The target was allophanate hydrolase: MTATETALFVVGAHRQGQPLNHELTSRGARLAGTLRTTPDYRLHALATNPPKPGLVRVASGGAAIEGELWTLAEAALGSFAAALPQPMALVRVTLEDGRGVVGFTCEAVALAGAPDISSHGSWPAYLADAAR

The starting binder was a nanobody, numbered sequentially along its chain: EVQLVESGGGLVQPGGSLTLSCAASGSGFDVALMAWYRQAPGKKRELVAGIFRGGRTQYMDSVKGRFTISRDNAKNSVYLQMNSLRAEDTAVYYCAALVDDYGFVRRYWGQGTLVTVSS

Co-folded model of the target and the binder:
């Protein structure tokens, strides 16, 4: 009997090629694709170590933010969630195809002084620009 | 429960072409994403190409311009046209579907179809 797998949407340090991707792959997660949120989100650069973005849903003035959809066993998602450090949190994120999936957000206190980087469209695009 | 049936694998010379097919069947589902993955001996299974219900496509870098994914929503089927095949494309190719199954987002796999590119 195949274990039930679920989806996790990631926008930052857990994306393929990013510093914390191993936290997904070590749990047997597999990349399912790249897609964007609905245009109801903003992306902020948080002052965390390692640096991470904060994705937040807004009532207006949002953008579509690019991320990755990964699949993993439900138990693996549970262990991943249990290991999350402050100020990171998981929340239901609405994707461009209209479906809700578990994804990242951050605690509101982390947004103070955190630059809005939504115009870049994604965390990797922001990092590439910041490195110039 | 969703069942996926792949077909179209085989032996082909470098530079050749193949078309892979995958049909999804079952009850009470709506397929949001169909994708092809591949696994070469000793390597991890990797995403090759995907297509969303709305028609947006995605490709791994090494296959862009050579492979084309397409979808027939009426048949819940996905196709992978593989052109300009190279030895490095040799792998078992797996169809996958990500579906909404009674409030759960679930991924299903096909059995795999072998593609061998050899002179």
């Amino acid at each position: 009997m195949t274990a039930t797998e679920t989806a996790l949407f990631v926008v930052g340090a857990h994306r393929q090629g990013q510093p914390l991707n191993h936290e997904l792959t070590s749990r047997g997660a597999r990349l399912a694709g790249t897609l964007r949120t609905t245009p109801d989100y903003r992306l902020h650069a948080l002052a965390t170590n390692p640096p991470k973005p904060g994705l937040v849903r807004v009532a207006s003035g949002g953008a579509a933010i690019e991320g990755e959809l990964w699949t993993l066993a439900e138990a693996a998602l549970g262990s991943f969630a249990a290991a999350l450090p402050q100020p990171m949190a998981l929340v239901r994120v609405t994707l461009e195809d209209g479906r809700g999936v578990v994804g990242f957000t951050c605690e509101a206190v982390a947004l103070a002084g955190a630059p809005d980087i939504s115009s870049h469209g994604s965390w990797p695009a922001y990092l590439a620009d910041a490195a110039r | 429960e969703v069942q996926l049936v792949e077909s179209g694998g085989g032996l082909v010379q470098p530079g050749g072409s193949l078309t892979l097919s995958c049909a999804a069947s079952g009850s009470g589902f709506d397929v949001a994403l169909m994708a092809w993955y591949r696994q070469a001996p000793g390597k991890k299974r990797e995403l090759v190409a995907g297509i969303f219900r709305g028609g947006r496509t995605q490709y791994m870098d090494s296959v862009k311009g050579r492979f084309t994914i397409s979808r027939d929503n009426a048949k819940n089927s996905v196709y992978l046209q593989m052109n300009s095949l190279r030895a490095e494309d040799t792998a078992v190719y797996y169809c996958a579907a990500l579906v909404d199954d009674y409030g759960f987002v679930r991924r299903y796999w096909g059995q795999g179809t072998l593609v061998t590119v050899s002179s």

Every structure and outcome here is a computed prediction, with no experimental affinity measurements behind it.

## Variant 1: L98->V

The replacement L98->V, in the binder's CDR3, ranked lower than the starting design. The leucine had rested against target L69, while the valine variant could not be placed reliably on the target. Valine is also hydrophobic but is shorter, so it may have lacked the necessary reach. The starting sequence remained the working design.

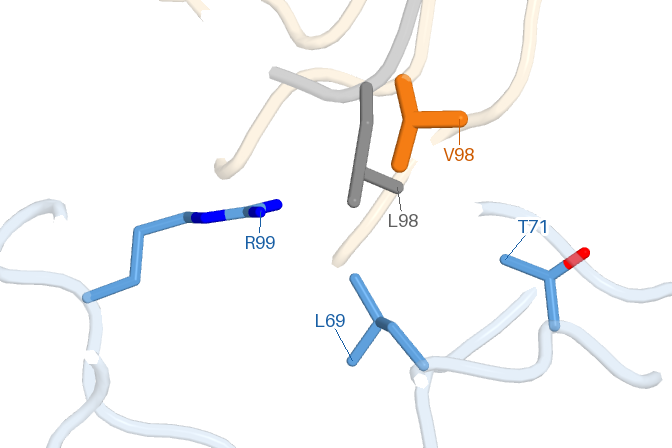
Binder L98->V, with the old side chain gray, the new one orange, and target L69, T71 and R99 blue. These views use one predicted model apiece and draw its polar contacts as dashes; only those that persist from model to model count as bonds in the text.

## Variant 2: V31->E and L98->Q

Pairing V31->E in CDR1 with L98->Q was predicted to be harmful. Binder V31 had made no consistent contact, and the variant gave no dependable binding geometry. A polar glutamine plausibly suited target L69 less well than leucine did, though the added charge at position 31 could also have mattered.

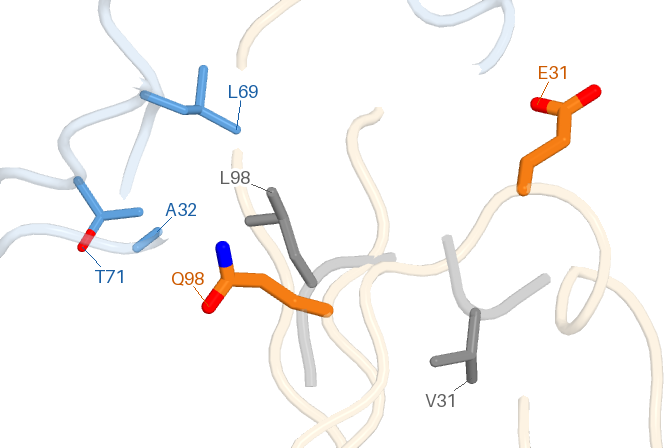
Binder L98->Q and V31->E, with target A32, L69 and T71.

## Variant 3: V31->A and R56->N

With V31->A and the CDR2 replacement R56->N, the modelled interface deteriorated. Binder R56 had hydrogen-bonded to the backbone of target T34, lain against L35 and formed a salt bridge with E96. Asparagine has neither arginine's length nor its charge, which offers a likely explanation. However, the variant's placement was uncertain, and neither replacement was tested alone.

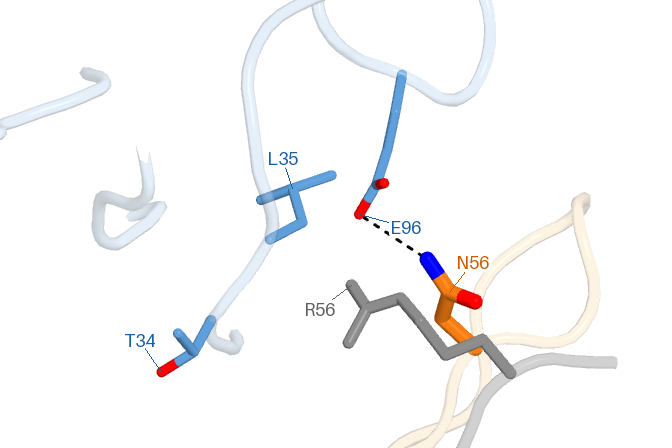
Binder R56->N beside target T34, L35 and E96.

## Variant 4: D30->Y and R106->E

Together, D30->Y in CDR1 and R106->E in CDR3 were expected to hurt. Binder D30 had formed a salt bridge with target R99, while R106 had only grazed target T4 and E5. No convincing complex emerged. Losing the charge pair could have been responsible, as could putting an acid near the negatively charged E5.

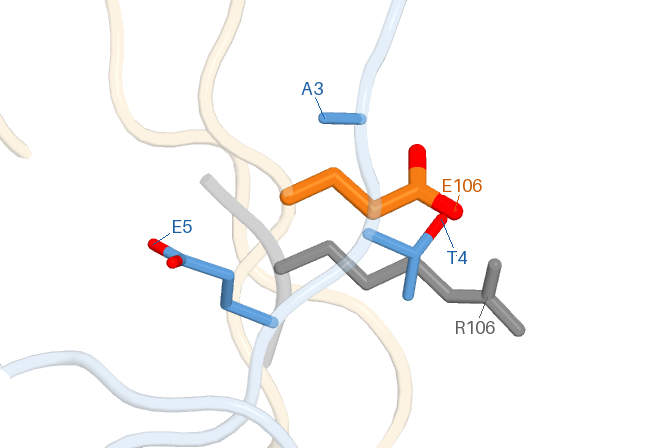
Binder R106->E near target A3, T4 and E5.

## Variant 5: R107->L

The CDR3 replacement R107->L ranked far higher. The arginine had formed a salt bridge with target E5 and had both touched and hydrogen-bonded to T71, but it also sat near the positive charge of target R30. Leucine nestled against E5 and T71, and its backbone hydrogen-bonded to that of E5.

Elsewhere, binder L98 reached target A7, V105 gained a backbone hydrogen bond to target T6, and W109 hydrogen-bonded to target E5. Relieving the repulsion probably let CDR3 settle along this strand, a gain worth more than the lost salt bridge. This variant became the working design.

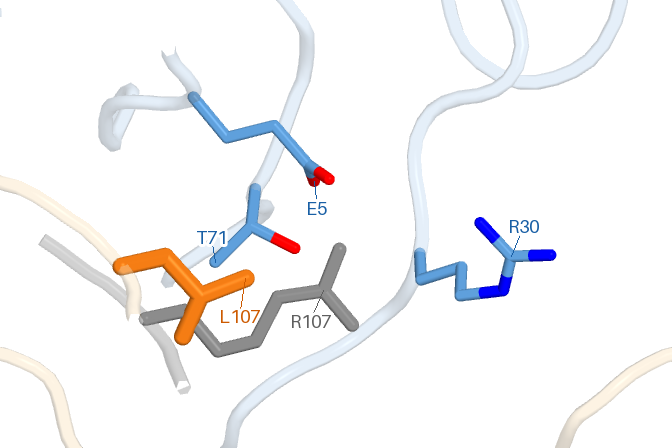
Binder R107->L among target E5, R30 and T71.

## Variant 6: A32->K and R56->F

Combining A32->K in CDR1 with R56->F ranked lower than the new working design. Binder A32 had scarcely reached target D97, whereas lysine made a salt bridge with it and hydrogen-bonded to the backbone of R99. Phenylalanine, however, only brushed target T34, giving up arginine's interactions with T34, L35 and E96. Those losses may have outweighed anything the lysine offered.

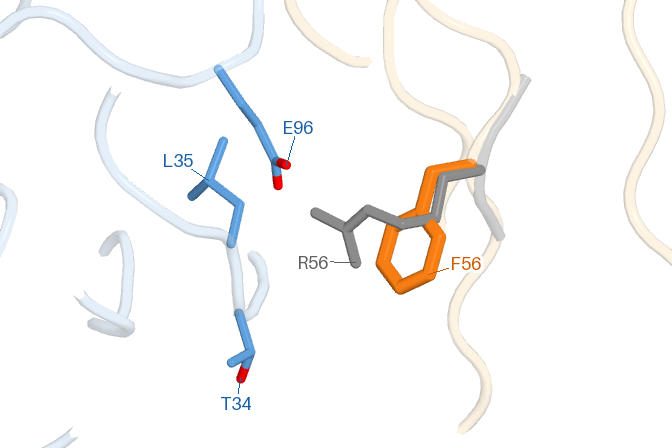
Binder R56->F with target T34, L35 and E96.

## Variant 7: Q58->N and R106->L

The modelled interface deteriorated sharply with Q58->N in CDR2 and R106->L. Asparagine preserved glutamine's contacts with target G33 and T34 and added a hydrogen bond to T34, while binder F52 gained contact with G33. Leucine gave up arginine's packing against target T4 and merely skimmed A3 and E5.

Binder W109 also lost its hydrogen bond to target E5, and R56 came near the like-charged target R36. These changes may explain the drop, but the pair did not reveal each replacement's share.

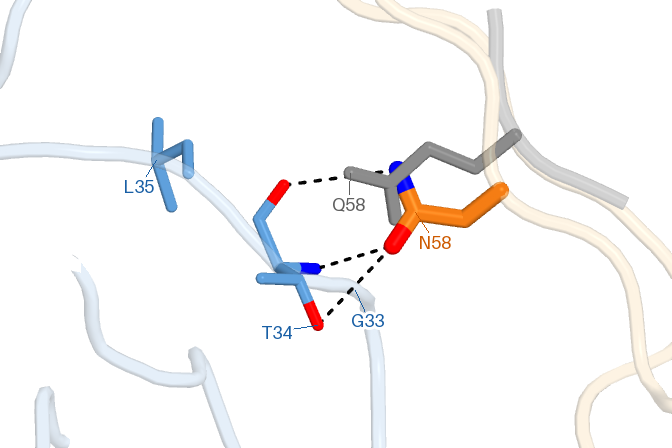
Binder Q58->N alongside target G33, T34 and L35.

## Variant 8: D100->G

In CDR3, D100->G was predicted to be harmful. Aspartate had lain against target R99 in a salt bridge, whereas glycine offered only a backbone hydrogen bond. The binder shifted, gaining contacts that included a salt bridge from D101 to target R92 and a backbone hydrogen bond from Y102 to target A7. Meanwhile, binder R45 left target R30, and L98 left A7. The new arrangement apparently failed to make up for the old.

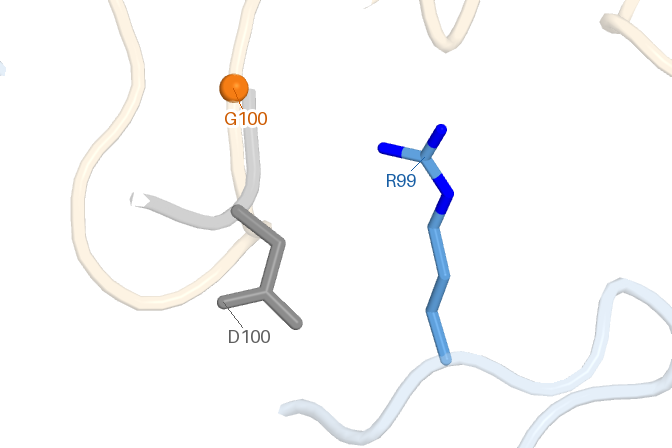
Binder D100->G next to target R99.

## Variant 9: L98->D

The variant carrying L98->D ranked far lower. In the working design, binder L98 sat against target A7 and L69, but with aspartate no trustworthy placement was found. Pressing a charged group against nonpolar side chains strips away its water without supplying a partner, which probably accounted for the large penalty.

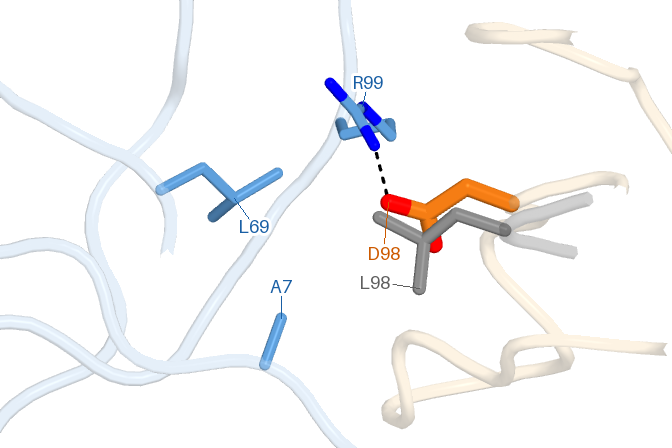
Binder L98->D with target A7, L69 and R99.

## Variant 10: V105->A

Trimming a CDR3 side chain with V105->A was predicted to be harmless, leaving the rank about the same. Both residues hydrogen-bonded to target T6 through their backbone, an interaction that seemed not to need valine's extra bulk. The working design kept V105.

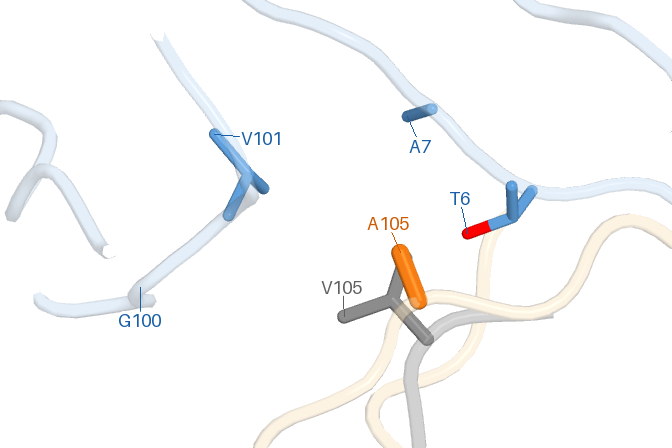
Binder V105->A near target T6, A7, G100 and V101.

## Variant 11: Q58->H

The rank hardly moved with Q58->H. Histidine stayed against target G33 but lost glutamine's packing and hydrogen bond with T34. Binder R56 also lost its bond to the T34 backbone and approached target R36. In return, binder F52 met target G33, and R53 formed a salt bridge with target D97. Gains and losses may have cancelled, and the replacement was not kept.

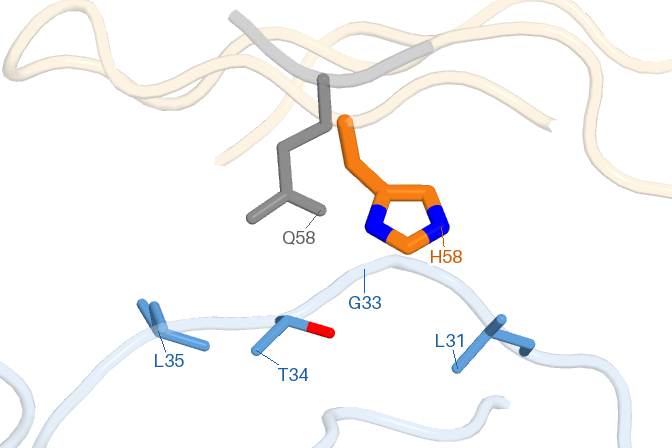
Binder Q58->H beside target L31, G33, T34 and L35.

## Variant 12: D100->L

The replacement D100->L was expected to hurt badly. It removed the acid that had paired with target R99, and the resulting complex was too uncertain to interpret. Leucine resembles aspartate in shape but has no charge. Taken with the glycine result, this suggested that an acidic side chain suited this arginine-bearing part of the target.

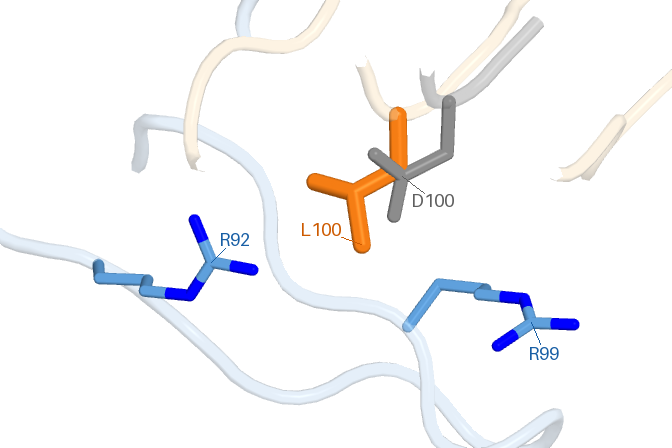
Binder D100->L with target R92 and R99.

## Variant 13: L98->A

With L98->A, the design ranked far lower. No reliable binding arrangement was found, but alanine's methyl group was presumably too small to fill leucine's place against target A7 and L69. As with valine, being nonpolar did not appear to be enough.

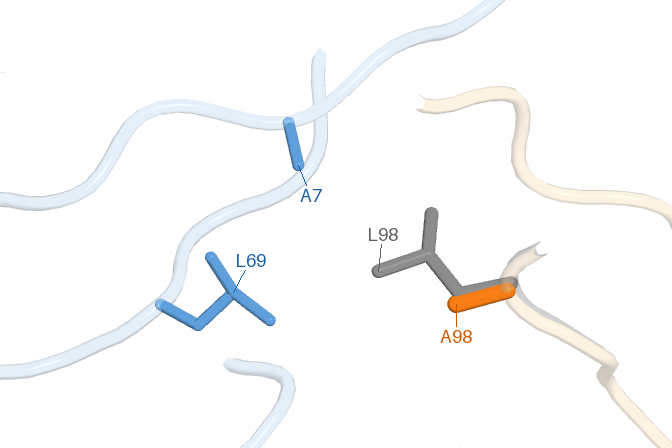
Binder L98->A laid onto the earlier design's pose, with target A7 and L69.

## Variant 14: R53->S and Q58->N

The modelled interface improved when R53->S and Q58->N were combined in CDR2. Binder R53 had held a positive charge close to target R99, whereas the small, neutral serine lightly touched D97 and R99. Asparagine retained contact with target G33 and the hydrogen bond to the T34 backbone.

Binder F52 gained packing against target G33 and L69, although L98 lost touch with L69 and R56 lost its hydrogen bond to T34. Reduced repulsion was a plausible reason for the gain, but neither replacement was isolated. Both entered the working design.

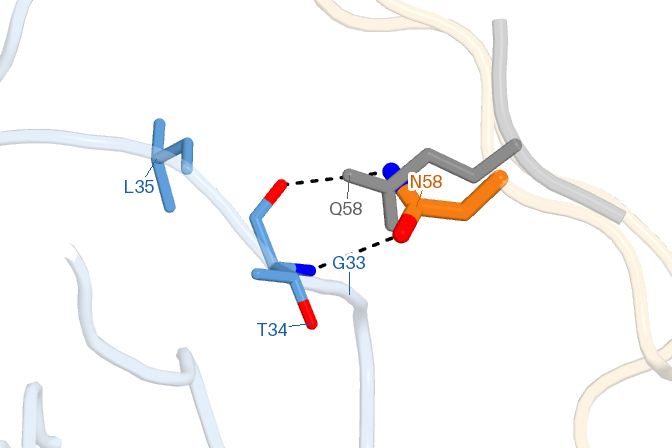
Binder Q58->N with target G33, T34 and L35.

## Variant 15: A32->K and R106->N

Adding A32->K and R106->N to that design was predicted to be very harmful. Like alanine, lysine lay against target R99, and it again formed a salt bridge with D97. Asparagine lost arginine's packing against target T4, leaving only glancing contact with T4, E5 and E74. The contacts did not readily explain so large a drop, and the cost could have come from either replacement.

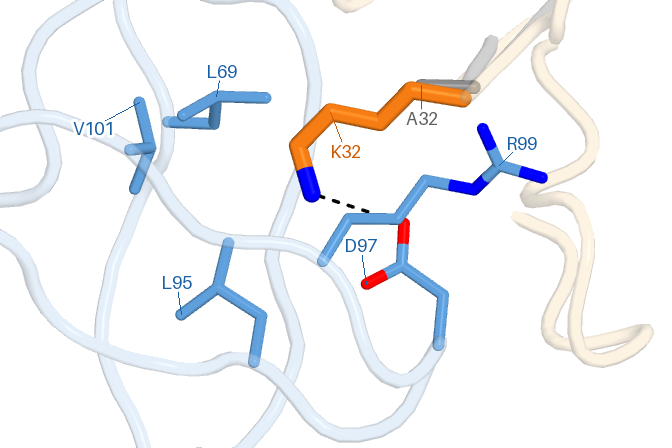
Binder A32->K among target L69, L95, D97, R99 and V101.

## Variant 16: V105->A

On the updated working design, V105->A again ranked about the same. Valine now rested against target A7 and V101, and alanine gave up that packing while keeping the backbone hydrogen bond to T6. Binder D100 also lost its salt bridge with target R99. These interactions were apparently dispensable in this setting, but the working design stayed unchanged.

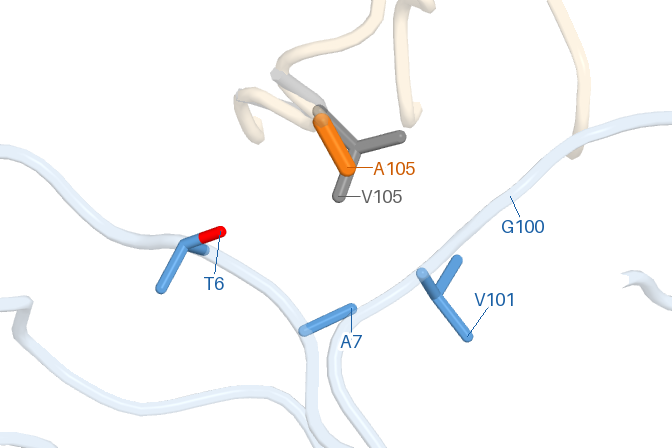
Binder V105->A beside target T6, A7, G100 and V101.

## Variant 17: R106->L

On its own, R106->L ranked lower. Arginine had leaned on target T4, while leucine made only faint contact with T4 and E5. Binder R45 lost its packing against target R30, and W109 lost its hydrogen bond to E5, as in the earlier variant containing this leucine. R106 may therefore have helped position more of the binder than its modest direct contact suggested.

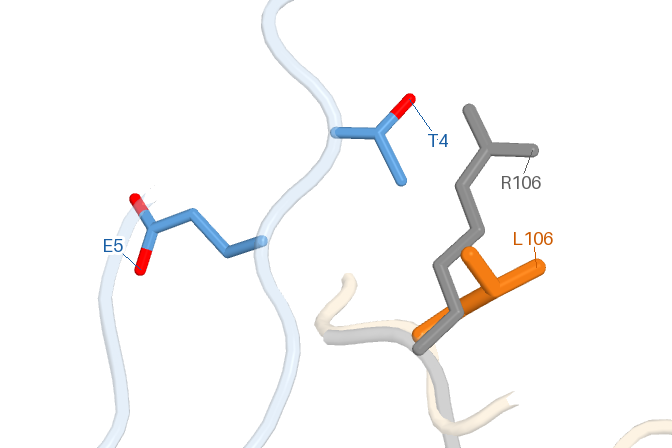
Binder R106->L near target T4 and E5.

## Variant 18: A32->V and V105->A

The combination of A32->V and V105->A was predicted to be helpful. Binder V32 lay against target R99, as alanine had, and A105 kept the backbone hydrogen bond to target T6 while giving up packing against A7 and V101. Binder L98 regained target L69, and D100 lost its salt bridge with R99.

Because V105->A alone had been neutral on the same design, the gain probably came from A32->V, by itself or through the pairing. A slightly larger nonpolar side chain may have fitted better against the hydrocarbon stem of R99. Both replacements were kept.

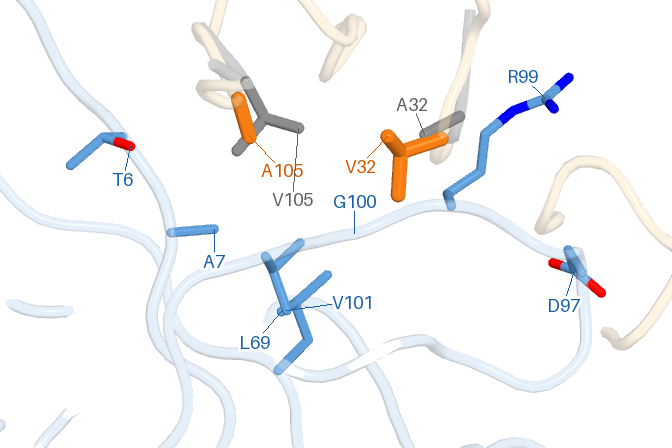
Binder V105->A and A32->V, with target T6, A7, L69, D97, R99 and V101.

## What this target wants from a binder

The best design carried A32->V, R53->S, Q58->N, V105->A and R107->L. It ranked far higher than the start, and its interface was predicted with confidence.

Its sequence was: EVQLVESGGGLVQPGGSLTLSCAASGSGFDVVLMAWYRQAPGKKRELVAGIFSGGRTNYMDSVKGRFTISRDNAKNSVYLQMNSLRAEDTAVYYCAALVDDYGFARLYWGQGTLVTVSS

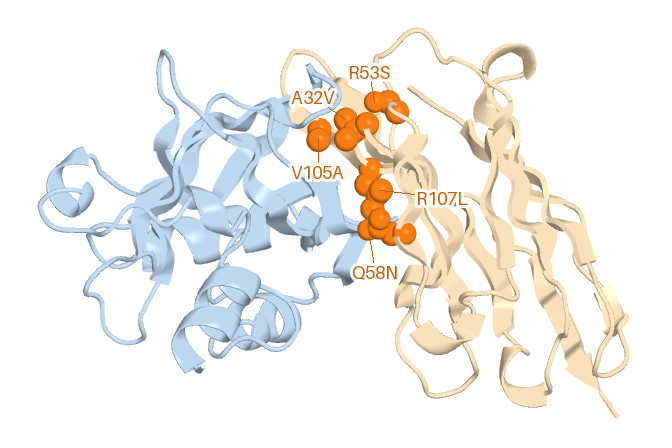
The whole final complex, with the target pale blue, the binder pale orange and side chains that differ from the start as orange spheres.

The predictions favored leucines at binder positions 98 and 107, the first against target A7 and L69, the second against E5 and T71. Nearby, CDR3 followed target E5 and T6 through backbone hydrogen bonds, so either valine or alanine served at 105. Binder L33, L47 and F52, never varied, supplied further nonpolar packing along target L31 to L35.

Around target R92, D97 and R99, the models favored acids at binder positions 30 and 100, which finally paired with R99 and R92 respectively, along with valine at 32 and a small, neutral serine at 53. They also favored keeping the binder's long arginines at 56, against target L35 and E96, and at 106, against T4. Position 58 accepted several polar side chains beside target G33. The evidence for positions 30, 32, 53 and 56 came only from paired replacements.

The predictions argued against shortening L98 or making it polar, removing the acid at 100, and holding positive charge near target R30 from position 107. Lysine at 32 appeared only in lower-ranked pairs, despite its salt bridge. Overall, they favored well-fitted nonpolar side chains and backbone hydrogen bonds, with each charge suited to all of its neighbors.